Substitutions in a nanobody against a carboxymuconolactone decarboxylase-like protein

The target is a carboxymuconolactone decarboxylase-like domain-containing protein from Clostridia.

Target sequence: MDFKEMMENFKKENGEIPKPLELLGQLDESLVVNHMTDMMFTYSKEAIPQKYKVLIALSAAIALGSQPCILNYTMRAKMAGASVQEIMEAFAIAKFSKAGTTLSSSLPALEWLVNNK

Starting nanobody, numbered sequentially along the chain: QVQLVESGGGLVQPGGSLRLSCAASGSNFRFSFNGWYRQAPGKQRELVAHITSFGITRYADSVKGRFTISRDNAKNTVYLQMNSLKPEDTAVYYCNEMQLKGLKGPPWIFLIEFSWGQGTQVTVSS

Modelled complex:
């Protein structure tokens, strides 16, 4: 099967071709094929049920600060059966992880202040 | 509704070979990803091999060089050729089919819907 057939089928099934995949495919089809292949292999792992995979992706999106990803993973988490409470816990974990990074990143400044009172 | 039927399992001596087949119906097989998994008694089910609709394959380290996954779009069938079989390969083997689903808009997140067969027993013993 070739790339064009896959994109046409994806448009038929989903109503649109994702814009980044469409533009990247016009420049280098192999990058899109590799991306889709890796995505399918990633989500084929079974240790974590699909609902929790989406909650993990949501937490990663929150930590990275990607507004479109946060919205879409929130919607997908609901579709995968996550409760509002489960989604809010994923948010809380991501928020706290960033707070921890803030503390660690501040260490040189805190050390300087302690040593230069 | 997707239906997957495995066949080709059985009893074989160490060093022997078997070819498993998984016939799919009711699906958009040409555009799906397919896999073989196995579950030995008392163990978690584990991935054995994947094949994408593009023909890209991956194997568990324990079977590399001995097993080959392939697909035939004309017959809607996925195969697992198992050579140099060992007692450790004894398990129920399951095929699956993975269909890519997505939501509109950014980011274009894909959901993967899985369909599973009933399994076929492979026993490798003297």

All structures and binding effects described here are computed predictions, and experiments might show something different.

Trial 1. With proline in place of Ser53, in the binder's CDR2, the design comes out far ahead of the starting sequence in the prediction. The serine only grazes target Met1 and Met6, whereas proline rests against both. Its nonpolar ring probably suits these methionines and may also stiffen the loop. Elsewhere, binder Gln44 gains hydrogen bonds to the backbone of target Glu46 and Ala47, and binder Lys101 forms a salt bridge with target Glu13, although CDR3 loses hydrogen bonds to target Glu16. This design becomes the parent, the running best on which trials are built.

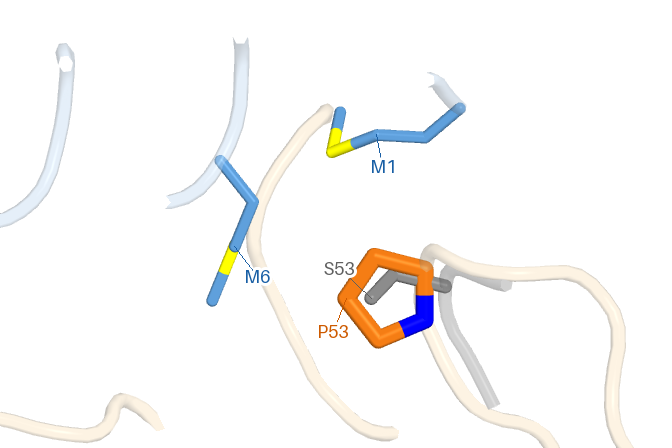
Proline in place of binder Ser53 beside target Met1 and Met6, with the old side chain gray, the new one orange and target residues blue. Dashes in these pictures mark polar contacts in a single prediction; some don't hold up in repeat predictions, and the text doesn't count them.

Trial 2. Glutamine in place of Pro53, together with arginine in place of Leu103 in CDR3, leaves the design far behind the parent in the prediction. Gln53 only brushes target Met6 and Met36, and binder Phe31 loses contact with target Met1 and Glu5. Arg103 lies against target Met75 and forms a backbone hydrogen bond with target Glu16, more than the leucine offers. The lost proline packing is a plausible cause, but the two effects cannot be separated. Neither substitution is kept.

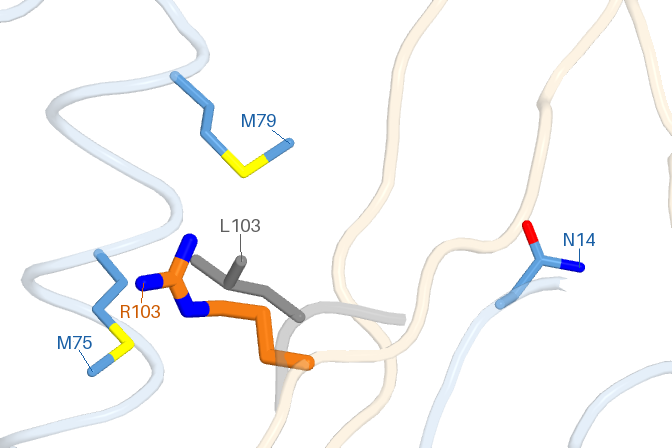
Arginine in place of binder Leu103, with target Asn14, Met75 and Met79.

Trial 3. Arginine in place of Lys101, in CDR3, comes out behind in the prediction. The lysine's salt bridge with target Glu13 disappears, and the arginine makes only a glancing contact with target Asn14. Both side chains are positive, so the pairing seems to depend on reach and shape as well as charge. Lys101 stays.

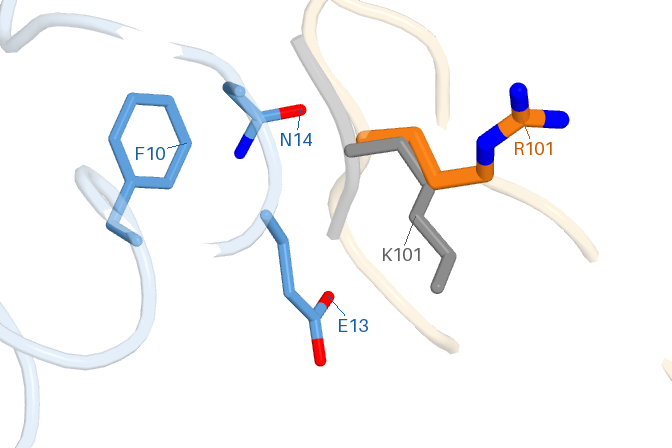
Arginine in place of binder Lys101, with target Phe10, Glu13 and Asn14.

Trial 4. This trial combines isoleucine in place of Phe33, in CDR1, with methionine in place of Phe110, in CDR3, and the prediction puts it far behind. Ile33 still meets target Met40 but no longer reaches Met6. Phe110 sits against target Phe10, Pro18 and Leu21, with a backbone hydrogen bond to Arg76, and the methionine trades all this for target Met39. Both aromatic rings appear to cover nonpolar surface that their replacements miss, though this trial cannot apportion the loss. The parent is unchanged.

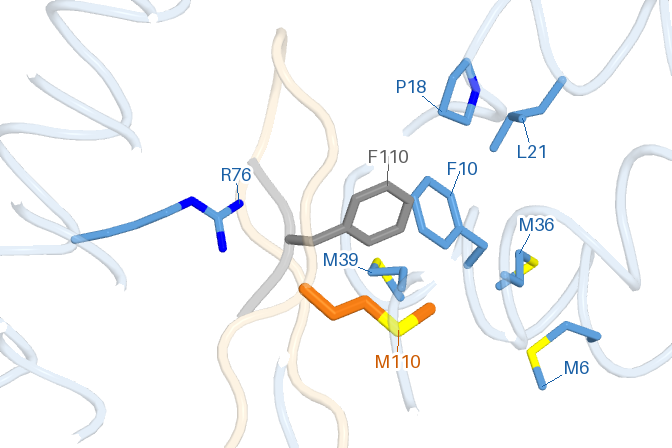
Methionine in place of binder Phe110, with target residues including Phe10, Pro18, Leu21 and Met39.

Trial 5. With arginine in place of Pro106, in CDR3, the design is about level with the parent in the prediction. The proline is at the fringe of target Leu71, while the arginine lies along target Met75. Binder Pro107 meanwhile shifts from target Leu71 to Glu16, and binder Trp108 loses target Phe10. The gains and losses may simply cancel, and the substitution is not carried forward.

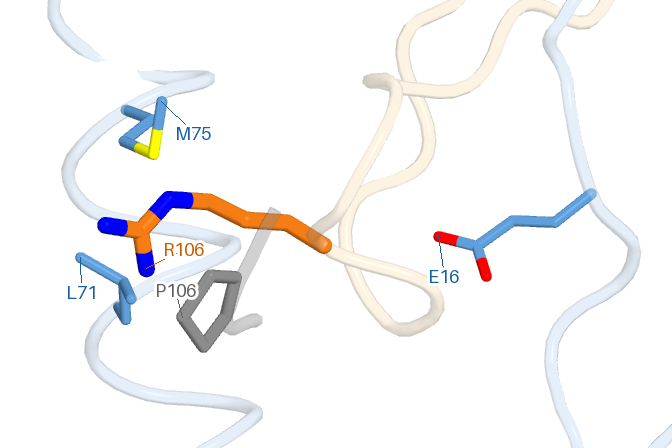
Arginine in place of binder Pro106, with target Glu16, Leu71 and Met75.

Trial 6. Leucine in place of Phe31, in CDR1, and leucine in place of Phe54, in CDR2, together come out far behind in the prediction. Phe31 covers target Met1, Glu5, Met6 and Asn9, whereas Leu31 lies farther along that helix, at Asn9, Phe10 and Glu13. Leu54 keeps target Met6 and Val33 but exchanges Met1 for Asp2 and Phe3. Neither leucine holds Met1, which suggests that flat rings fit this end of the target better, although their separate contributions are unknown. Both phenylalanines remain.

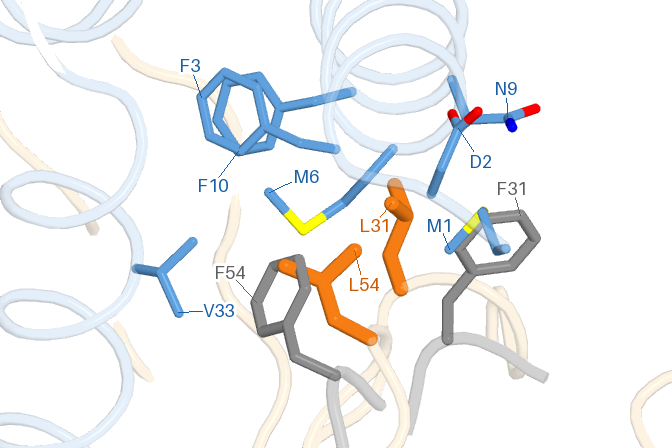
Leucines in place of binder Phe31 and Phe54, with target residues including Met1, Met6, Asn9 and Val33.

Trial 7. On its own, isoleucine in place of Phe33 comes out far behind in the prediction. The shorter, branched side chain again retains target Met40 and misses Met6, and the hydrogen bonds from binder Gln44 to the target backbone are lost. Being hydrophobic is apparently not enough at this position. This substitution could account for trial 4 by itself, so the cost of methionine at binder position 110 remains open. Phe33 is retained.

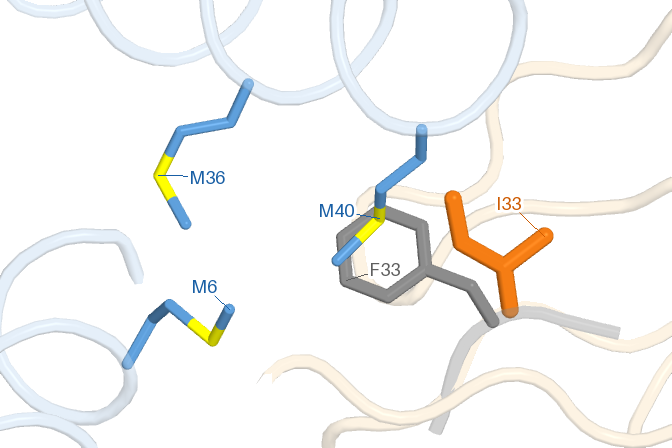
Isoleucine in place of binder Phe33, with target Met6, Met36 and Met40.

Trial 8. Phenylalanine in place of Leu100, in CDR3, puts the design behind the parent in the prediction. The leucine nestles among target Phe10, Met39 and Met40. The ring keeps Met39 and reaches Met36 but gives up Phe10 and Met40, and binder Trp108 also loses target Phe10. The site probably fits a compact aliphatic side chain better than a larger, rigid one. Leu100 stays.

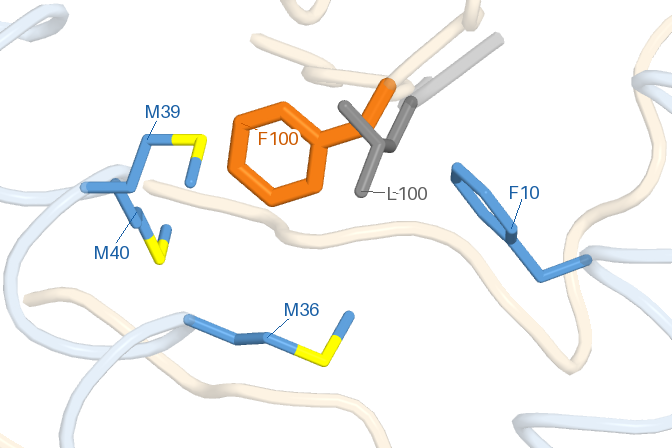
Phenylalanine in place of binder Leu100, with target Phe10, Met36, Met39 and Met40.

Trial 9. With tyrosine in place of Phe54, the design lands far behind in the prediction. Both rings contact target Met1, Met6 and Val33, so the direct contacts do not explain the result. One possibility is that the added hydroxyl is costly to bury in this nonpolar patch. Binder Phe33 also loses target Met6, and binder Trp108 loses target Phe10. The parent keeps Phe54.

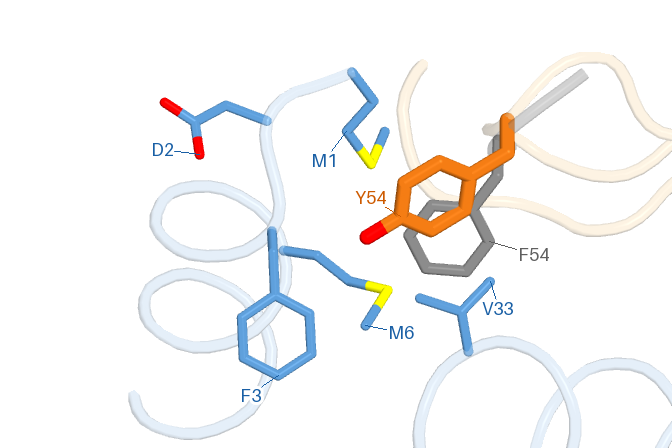
Tyrosine in place of binder Phe54, with target Met1, Asp2, Phe3, Met6 and Val33.

Trial 10. Lysine in place of Trp108, in CDR3, comes out roughly even in the prediction. The tryptophan spreads across target Phe10, Asn14, Glu16 and Pro18 and makes a backbone hydrogen bond to Asn72. The lysine touches target Glu16 and hydrogen-bonds to the backbone of Asn14. This partly polar site evidently does not require tryptophan, perhaps because the new polar contact offsets the lost packing. The lysine is not adopted.

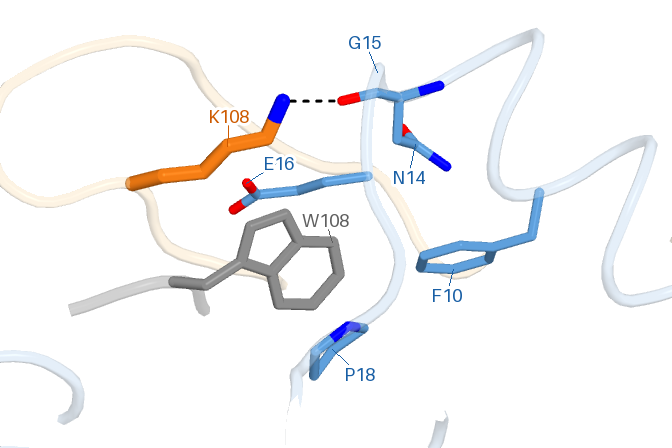
Lysine in place of binder Trp108, with target Phe10, Asn14, Gly15, Glu16 and Pro18.

Trial 11. Tyrosine in place of Pro53 finishes far behind in the prediction. It still lies against target Met1 and Met6, but binder Phe33 loses Met6, and binder Gln44 loses its hydrogen bonds to the target backbone. Touching the methionines is therefore unlikely to be the whole of proline's advantage. Its small size or its restraint on the backbone may also matter. Pro53 stays.

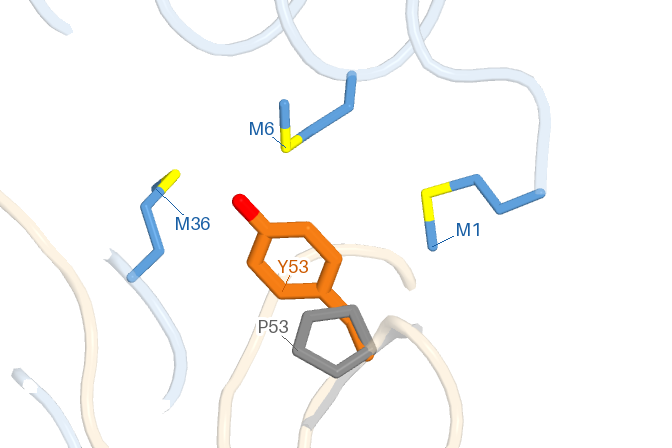
Tyrosine in place of binder Pro53, with target Met1, Met6 and Met36.

Trial 12. The prediction shows essentially no difference with isoleucine in place of Leu111, in CDR3. Both isomers rest on target Met79, and the surrounding contacts are unchanged. This spot appears indifferent to where the side chain branches. The parent retains leucine.

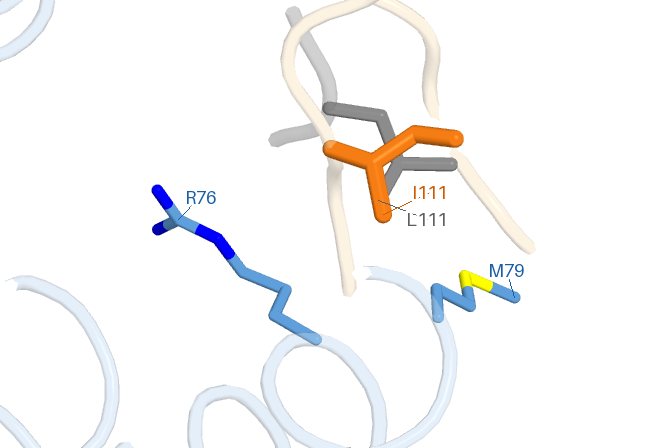
Isoleucine in place of binder Leu111, with target Arg76 and Met79.

Trial 13. With methionine in place of Phe31 and arginine in place of Pro53, the design comes out far behind in the prediction. The modelled complex is too uncertain for new contacts to be assigned. In the parent, both residues lie against target Met1 and Met6, so removing a ring and adding a charge there may disrupt a shared anchor. Neither substitution can be blamed individually, and both are dropped.

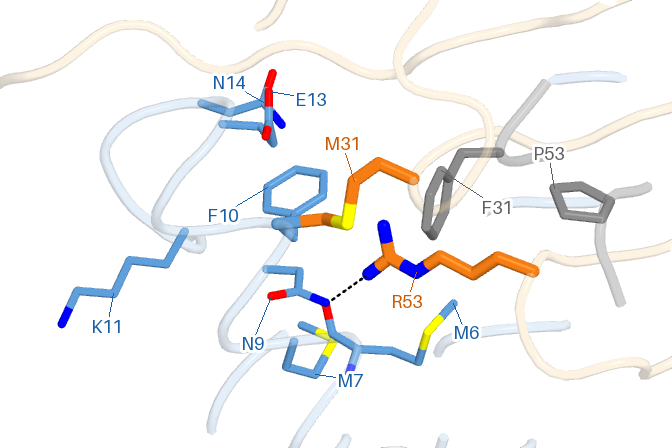
Methionine in place of binder Phe31 and arginine in place of binder Pro53, with target residues including Met6, Asn9, Phe10 and Glu13.

Trial 14. Asparagine in place of Pro107, in CDR3, comes out neither clearly ahead nor behind in the prediction. The proline contacts target Pro68, Leu71 and Asn72, while the asparagine only skims Leu71. Since losing this packing has so little effect, it probably contributes little to the predicted binding. The parent stands.

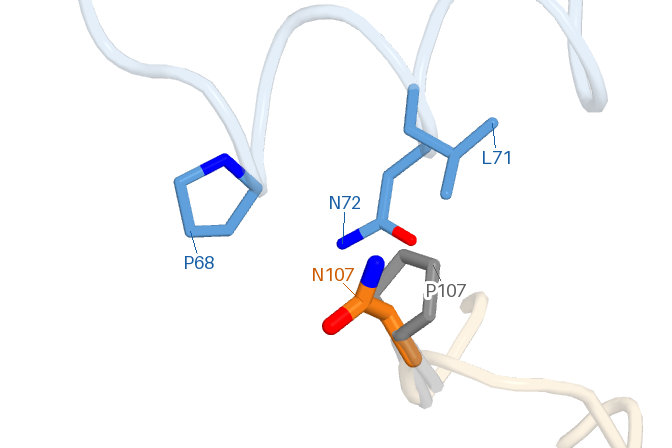
Asparagine in place of binder Pro107, with target Pro68, Leu71 and Asn72.

Trial 15. Serine in place of Thr52, in CDR2, combined with phenylalanine in place of Trp108, comes out ahead in the prediction. Ser52 contacts target Thr37 just as the threonine does. Phe108 preserves the packing on target Phe10, Asn14, Glu16 and Pro18 and the backbone hydrogen bond to Asn72. Binder Gln44 loses its hydrogen bond to target Ala47, so the contacts do not explain the gain. Smaller side chains may fit the same surfaces with less strain, but neither substitution can be credited alone. Both pass into the new parent.

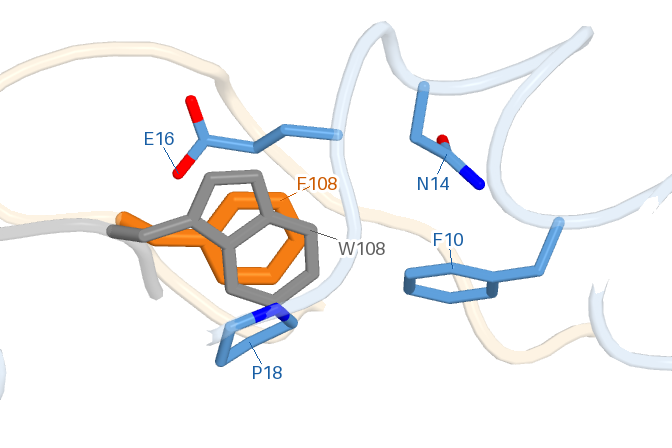
Phenylalanine in place of binder Trp108, with target Phe10, Asn14, Glu16 and Pro18.

Trial 16. With histidine in place of Asn34, in CDR1, the design stays about level with the new parent in the prediction. Neither side chain makes a consistent contact with the target, which probably explains the tolerance. Neighboring binder Phe33 picks up target Met36 without evident benefit. Asn34 is retained.

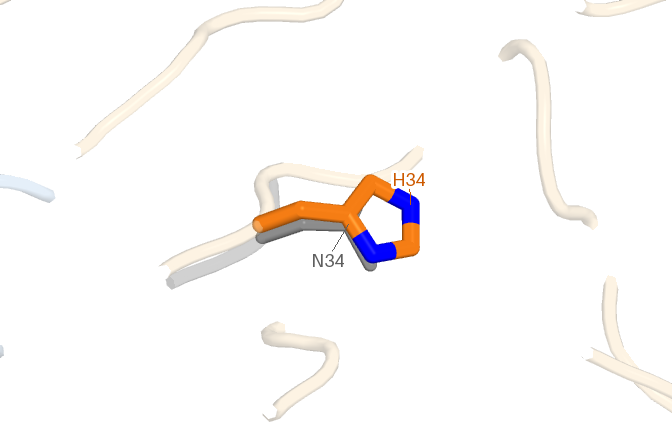
Histidine in place of binder Asn34, with no target residue near enough to be drawn.

The best design overall is that of trial 15, with serine in place of Thr52, proline in place of Ser53 and phenylalanine in place of Trp108. It comes out far ahead of the starting nanobody in the prediction, and its interface is modelled with confidence.

Final nanobody sequence: QVQLVESGGGLVQPGGSLRLSCAASGSNFRFSFNGWYRQAPGKQRELVAHISPFGITRYADSVKGRFTISRDNAKNTVYLQMNSLKPEDTAVYYCNEMQLKGLKGPPFIFLIEFSWGQGTQVTVSS

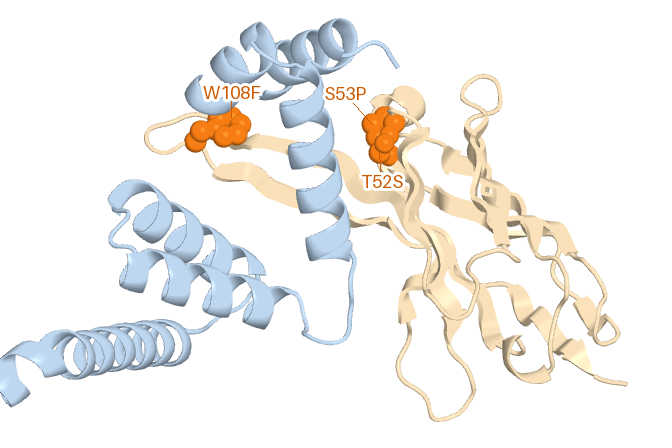
The whole final complex, with the target pale blue, the binder pale orange and the side chains that differ from the start as orange spheres.

The predictions favor a closely fitted nonpolar surface against target Met1, Met6, Val33 and Met40. Binder Pro53, Phe33 and Phe54 each have support from single substitutions, while Phe31 is tested only in pairs. In CDR3, the predictions favor leucine at position 100, against target Phe10, Met39 and Met40, and lysine at 101, paired with target Glu13. Serine at binder position 52 and phenylalanine at 108 are favored as a pair. Binder Phe110 makes broad nonpolar contact around target Pro18 and Leu21, though its importance is not isolated. The final model also has salt bridges from binder Arg30, Arg45 and Arg58 to target Glu5, Glu46 and Asp38, respectively, which no substitution tests.

Binder positions 34, 106, 107 and 111 tolerate the alternatives tried, as does 108 with lysine. The substitutions to avoid, according to the predictions, are tyrosine at binder position 53 or 54, isoleucine at 33, phenylalanine at 100 and arginine at 101. Around the target's methionines and Glu13, the predictions favor a specific size and shape, and a chemically similar side chain is often not enough.